# Shaping a nanobody against a DUF1883 protein

The target is a bacterial protein containing a DUF1883 domain. Its binding site spans strands near both ends of the chain, adjoining loops and a helical patch.

Target sequence: MNFLHYELRLKKGDVVEVKIDKQANVQLLDEISFTNYKKGKKYSSIGGLSKDLLVKLTSPYKGLWHLVVDLGGHAGTVKASVQVNKG

The starting binder is a 126-residue nanobody: QVQLQESGGGLVAAGGSLRLSCAASGNIRNINEVGWYRQAPGKERELVASIGSLGSTFYADSVKGRFTISRDNAKNTVYLAMASLKPEDTAVYYCAARVVKRRGGTITLAMDFAYWGQGTQVTVSS

Modelled complex:
């Protein structure tokens, strides 16, 4: 499954703003969850399927986070841009 | 753009070791992630290991504990150290890079690994 990916070092309360050009899954995953995501195993995340083209995800604790944007296995492409606002 | 050149492949006996190198040139500051893929004859290309710009690593279950991905930023080179090699590791190994565009604090993501090396053959004899 193709996905967009970007690594972010975040602190608690940092807001990740994501602009997408169409409906997509937009998620923040910690290291363990991102590994499971790539392996097709169960994982947890912040965010999910968004119909809104501006998505705001807030980091719940400091660490290395993985922003992932995908189409749930559906065909097509999505464009995303990312900006981080320190909280 | 980005150019990738693999090296370090060859013939090795089962149980042996090799280290692959992926040297990057061009607009390397835009590289977000480097992955090592492999393709055996008649099989689909599979992701073996990857390393992100902030150091996050991933390994396929088939190679975890035997392969190590690392990066030397001074040389703009990503390495795949392969130990305890098995005949089933025989494949052409490719490095690939995912890039981003950066403008004034905004980062634009691309979906595909856009840049690929030519590949290097690894053959593990029994």
């Amino acid at each position: 499954m193709n996905f967009l990916h970007y690594e972010l070092r975040l602190k608690k309360g940092d807001v990740v703003e994501v602009k997408i050009d169409k409906q997509a899954n937009v998620q923040l995953l910690d290291e363990i969850s991102f590994t499971n995501y790539k392996k097709g195993k169960k994982y947890s995340s912040i965010g999910g399927l968004s119909k809104d083209l501006l998505v705001k995800l807030t980091s719940p604790y400091k660490g290395l986070w993985h922003l992932v944007v995908d189409l749930g296995g559906h065909a097509g492409t999505v464009k995303a841009s990312v900006q981080v606002n320190k909280g | 753009q980005v150019q990738l050149q693999e090296s370090g492949g060859g013939l090795v006996a089962a149980g042996g070791s090799l280290r692959l190198s992926c040297a990057a040139s061009g607009n390397i500051r835009n590289i977000n992630e480097v992955g090592w893929y492999r393709q055996a004859p008649g099989k689909e290309r599979e992701l073996v290991a990857s390393i992100g710009s902030l150091g996050s690593t991933f390994y396929a279950d088939s190679v975890k504990g035997r392969f190590t991905i690392s990066r030397d930023n001074a040389k703009n080179t990503v390495y795949l150290a392969m130990a305890s090699l098995k005949p089933e590791d025989t494949a052409v190994y490719y490095c690939a890079a995912r890039v981003v565009k950066r403008r004034g604090g905004t980062i634009t993501l691309a979906m595909d690994f856009a840049y690929w090396g030519q590949g290097t053959q690894v053959t593990v004899s029994s």

Numbering runs sequentially along each chain, without an antibody scheme. Every structure and binding effect here is a computed estimate, and none has been measured. Each mutant is compared with the working design, the best one so far.

## L54V

The binder's Leu54, in CDR2, packs against the target's Glu7, Leu8 and Leu64, and its backbone hydrogen-bonds to Glu7. Is L54V a predicted upgrade or downgrade?

A downgrade. Valine keeps the other contacts but misses Leu8, probably because it is too short. Leucine stays.

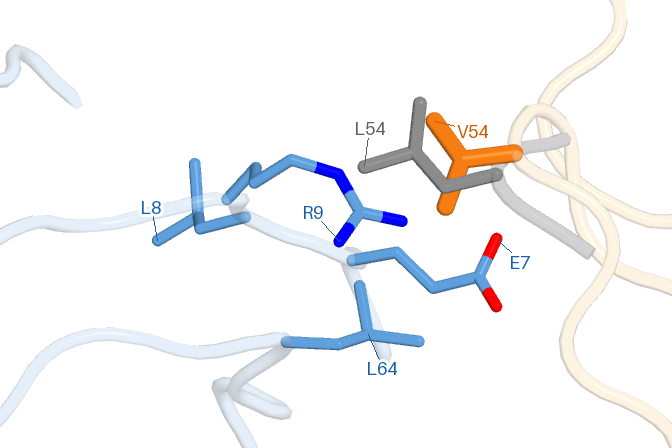
L54V beside target Glu7, Leu8, Arg9 and Leu64, with the old side chain gray, the new one orange and target residues blue. Each close-up shows one of several predicted models, with close polar atoms joined by dashes; the text follows the consensus of the predictions, so the two can differ.

## L109Y

In CDR3, Leu109 rests on the target's Leu4, Tyr6 and Val82 and pairs backbones with Ala80. What does L109Y do to predicted binding?

It reduces it sharply, leaving no reliable bound arrangement. Tyrosine may be too bulky or polar for this hydrophobic spot.

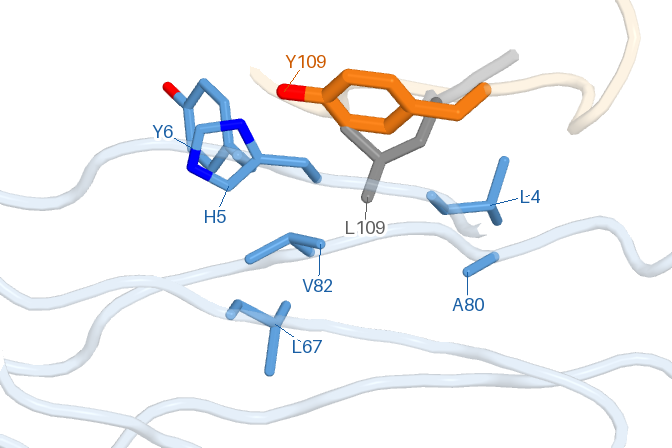
L109Y with target Leu4, Tyr6, Ala80 and Val82.

## S53R

Ser53, in CDR2, hydrogen-bonds to the target's Glu7 through both backbone and side chain. Does S53R lose predicted affinity?

No, it gains affinity and becomes the working design. Arginine keeps the backbone bond, adds one to Glu7's backbone, and both packs against and hydrogen-bonds to the target's Tyr6. That reach likely outweighs a bond lost between binder Glu33 and target His5.

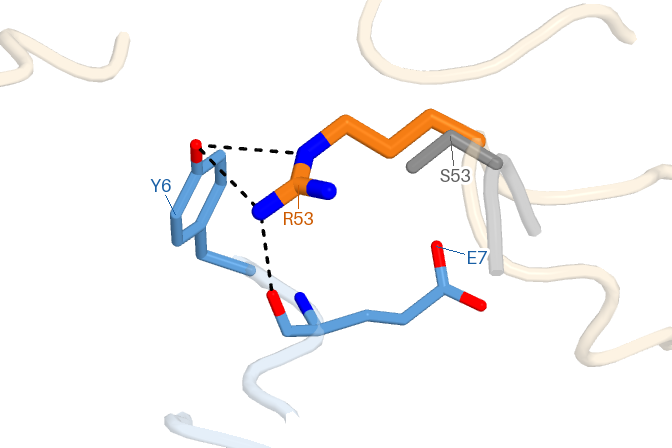
S53R with target Tyr6 and Glu7.

## F58V

CDR2's Phe58 leans on the target's Lys38. Does F58V show higher predicted affinity than the working design?

Yes, and the change is carried forward. Valine touches the target's Phe34 as well as Lys38, while CDR3 gains packing along Lys79, Ser81 and Val82. The smaller side chain may let the binder settle more snugly.

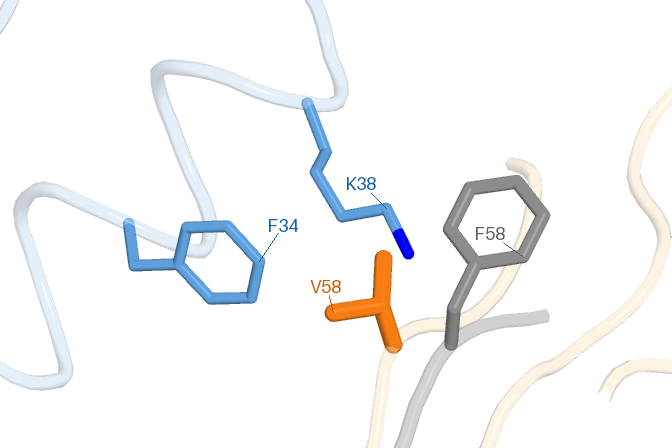
F58V with target Phe34 and Lys38.

## R102W

Arg102, in CDR3, only grazes the target's Tyr6. Does the model make R102W an upgrade or a downgrade?

A downgrade, so arginine stays. Tryptophan gets no better hold on Tyr6, and binder Ser56 loses a hydrogen bond to target Glu7. How the effect reaches CDR2 is unclear.

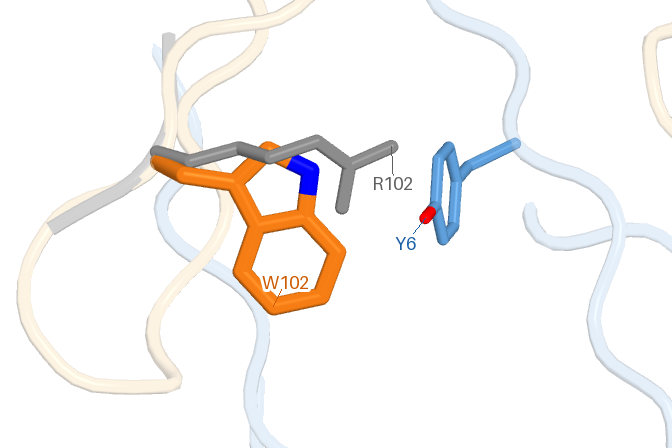
R102W with target Tyr6.

## G52K

Gly52, in CDR2, makes only faint contact with the target's Glu7. How is G52K expected to affect binding?

It leaves it about the same, and glycine is kept. Lysine packs against and hydrogen-bonds to the target's His5, but binder Val58 loses touch with target Lys38. Gains and losses seem to cancel.

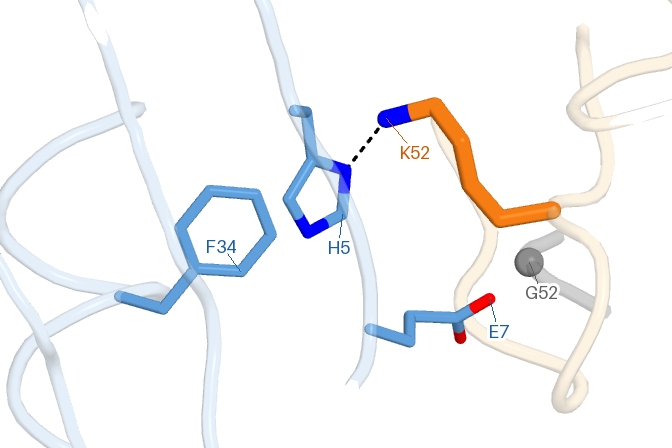
G52K with target His5, Glu7 and Phe34.

## I107S

CDR3's Ile107 packs against the target's Tyr6 and Val82 and pairs backbones with Val82. Is I107S predicted to lose affinity?

Yes, heavily, and the model cannot place this mutant with confidence. Serine can make the same backbone bond in principle, so the missing hydrophobic bulk is the likely cause.

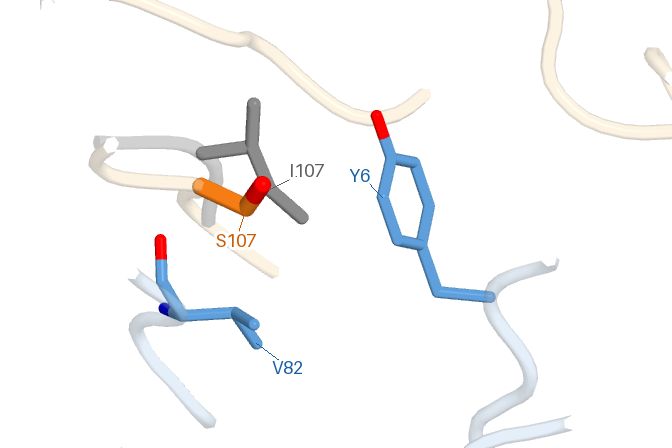
I107S laid onto the earlier design's pose, with target Tyr6 and Val82.

## R53M

The binder's Arg53 packs on the target's Tyr6 and hydrogen-bonds to both Tyr6 and Glu7. Does R53M improve on the working design's computed affinity?

No, it diminishes it. Only the bond from its own backbone to Glu7 survives. Methionine is long but lacks arginine's hydrogen-bond donors, so length alone seems insufficient.

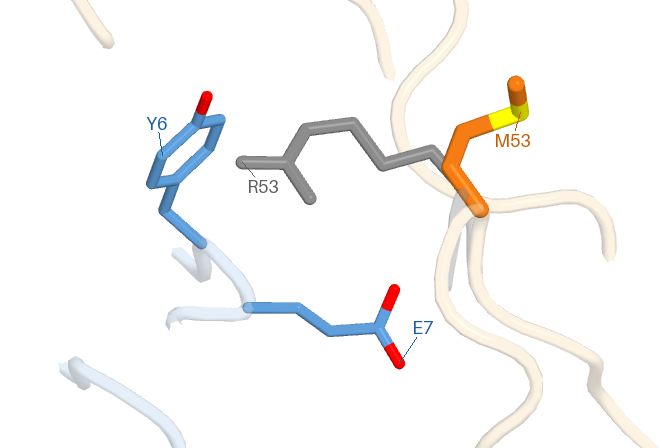
R53M with target Tyr6 and Glu7.

## R53S

R53S swaps the arginine lying against the target's Tyr6 and Glu7 for the original serine, now with Val58 in place. Is that a modelled upgrade or downgrade?

A downgrade. Serine hydrogen-bonds to Glu7 again but does not reach Tyr6, which suggests that contact is part of arginine's advantage.

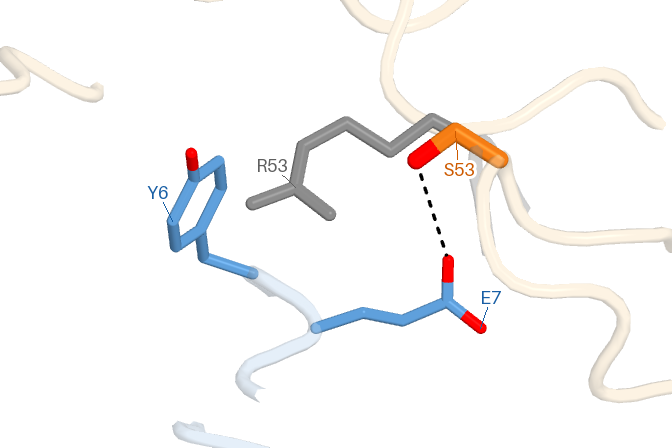
R53S with target Tyr6 and Glu7.

## T106D

Thr106, in CDR3, sits against the target's Ser81. What is the predicted consequence of T106D?

Reduced binding, so threonine stays. Aspartate forms a salt bridge with the target's Lys19, but the Ser81 contact goes, as does packing by the binder's Ile107 and Thr108 on target Val82 and Lys79. One charge pair apparently cannot pay for a looser strand.

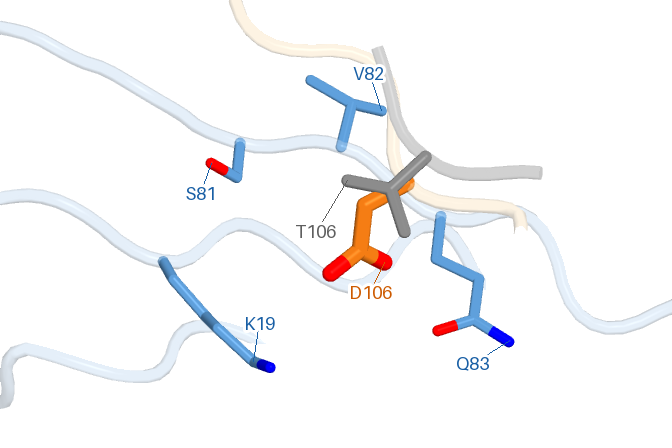
T106D with target Lys19, Ser81, Val82 and Gln83.

## R53N

R53N puts a short amide where the binder's arginine engages target Tyr6 and Glu7. Does the model expect a loss of affinity?

Yes, a large one. Asparagine retains only the backbone bond to Glu7, and binder Ser56, Thr106 and Ile107 each lose a contact. Polarity without reach seems a poor substitute, and those wider losses may deepen the drop.

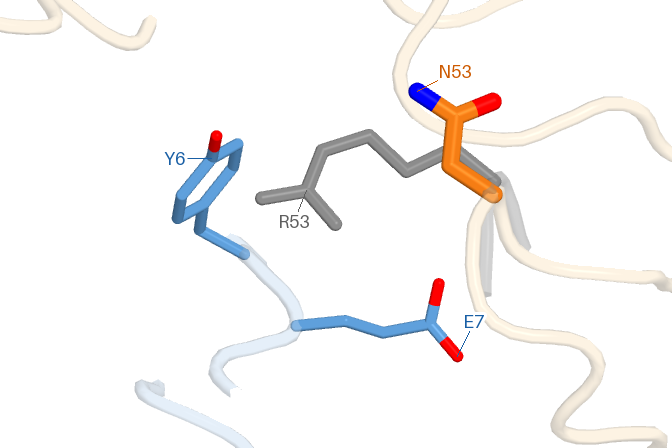
R53N with target Tyr6 and Glu7.

## L109N

The binder's Leu109 now packs on target Leu4 and Tyr6, still pairing backbones with Ala80. Does L109N beat the working design in predicted affinity?

No, it falls far short, with no trustworthy pose. Asparagine is near leucine's size but polar. Together with tyrosine's result, this suggests the spot needs a medium-sized, nonpolar side chain.

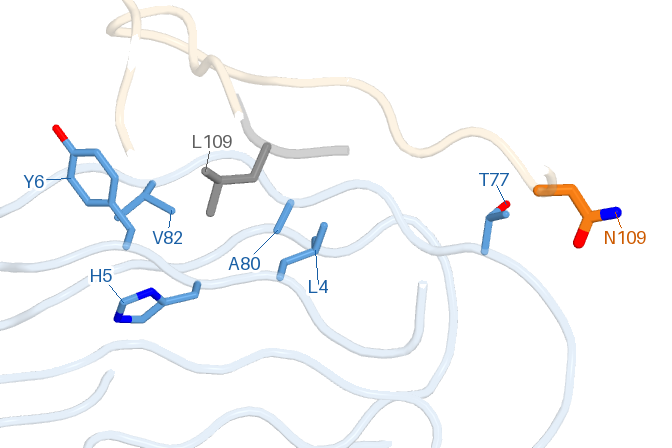
L109N laid onto the earlier design's pose, with target Leu4, Tyr6, Ala80 and Val82.

## R53L

R53L replaces the arginine touching target Tyr6 and Glu7 with a branched hydrocarbon. Is it an upgrade or a downgrade in the prediction?

A downgrade, and arginine remains. Leucine keeps just the backbone bond to Glu7. Like methionine, serine and asparagine, it misses Tyr6, which seems to call for reach and hydrogen bonding together.

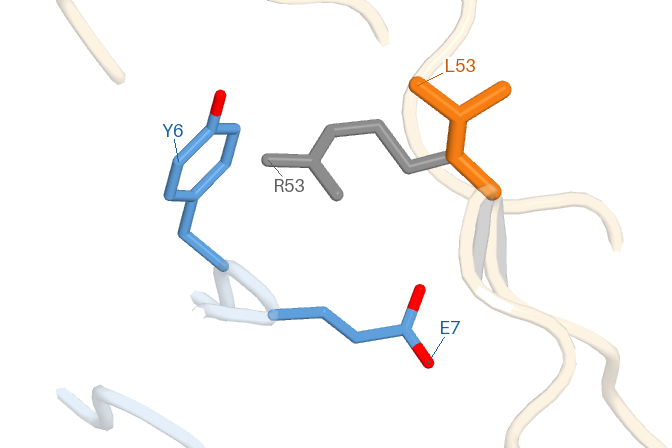
R53L with target Tyr6 and Glu7.

## G55P

Gly55, in CDR2, lightly brushes the target's Glu7. What happens to computed binding with G55P?

It drops steeply. Proline adds no real contact, and CDR3 loses packing on the target's Lys79. Proline's rigid ring and missing backbone NH may upset the loop that holds Glu7, though the contacts do not establish this.

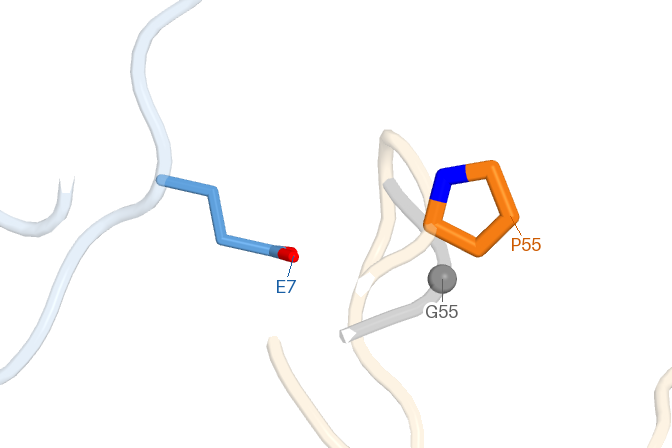
G55P with target Glu7.

## A110V

Ala110, in CDR3, packs against the target's Lys79. Does A110V cost predicted affinity?

Yes, so alanine stays. Valine still touches Lys79, and binder Leu109 even regains target Val82. The contacts leave this loss unexplained.

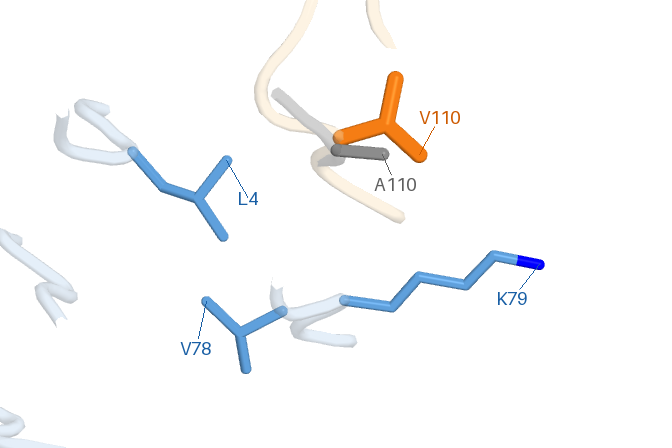
A110V with target Leu4, Val78 and Lys79.

## E33Y

In the working design, CDR1's Glu33 is modelled with a hydrogen bond to the target's His5. Is E33Y expected to enhance affinity?

No, it is comparable, and glutamate is kept. Tyrosine also hydrogen-bonds to His5 and adds packing against it. As with G52K, extra contact with this histidine seems to bring little.

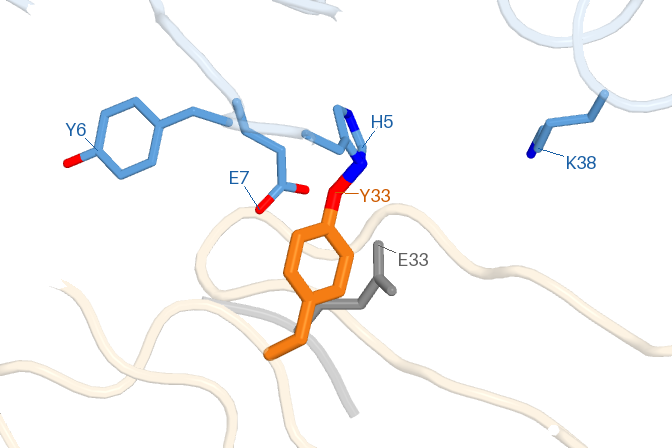
E33Y with target His5, Tyr6, Glu7 and Lys38.

## S56T

CDR2's Ser56 hydrogen-bonds to the target's Glu7 and Glu31, with a further backbone bond to Glu7. Is S56T a predicted upgrade or downgrade?

An upgrade, and it is kept. Threonine gives up Glu31 but preserves both Glu7 bonds and packs against the target's Glu7, Phe34 and His66. Its extra methyl group probably fills space that serine leaves empty.

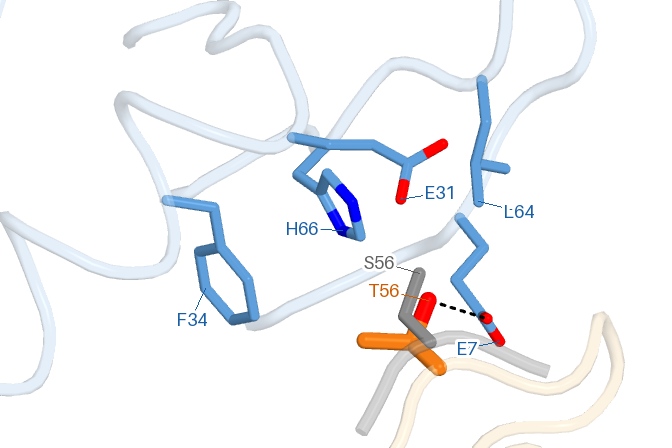
S56T with target Glu7, Glu31, Phe34, Leu64 and His66.

## The resulting design

The best design overall is S53R/S56T/F58V, with all its changes in CDR2. It has a confidently modelled interface and is predicted to bind far better than the starting nanobody.

Final sequence: QVQLQESGGGLVAAGGSLRLSCAASGNIRNINEVGWYRQAPGKERELVASIGRLGTTVYADSVKGRFTISRDNAKNTVYLAMASLKPEDTAVYYCAARVVKRRGGTITLAMDFAYWGQGTQVTVSS

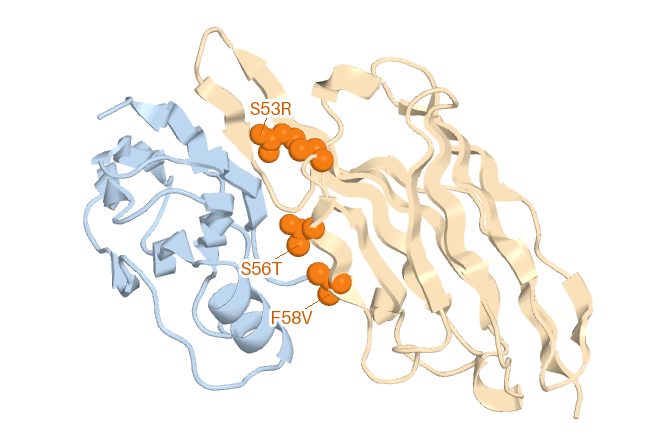
The final complex, with the target pale blue, the binder pale orange and the changed side chains as orange spheres.

## What this target wants

The predictions favor a binder that holds the target's Tyr6 from both CDR2 and CDR3. In CDR3, the hydrophobic Ile107 and Leu109 cover Tyr6 and its neighbors Leu4 and Val82, while their backbones pair with target Val82 and Ala80. Thr106 and a small Ala110 suit the flanks.

In CDR2, they favor backbone hydrogen bonds from positions 53 to 56 to the target's Glu7. Position 53 does best with arginine's long, hydrogen-bonding side chain, and 54 with a leucine that reaches target Leu8. Flexible glycine suits 55, threonine combines a hydroxyl with packing at 56, and compact valine suits 58, beside the target's helical patch.

The predictions weigh most heavily against serine at binder position 107, tyrosine or asparagine at 109, asparagine at 53 and proline at 55. They also discourage tryptophan at 102 and trading strand packing for a salt bridge at 106, and they give little reason to chase more contact with the target's His5.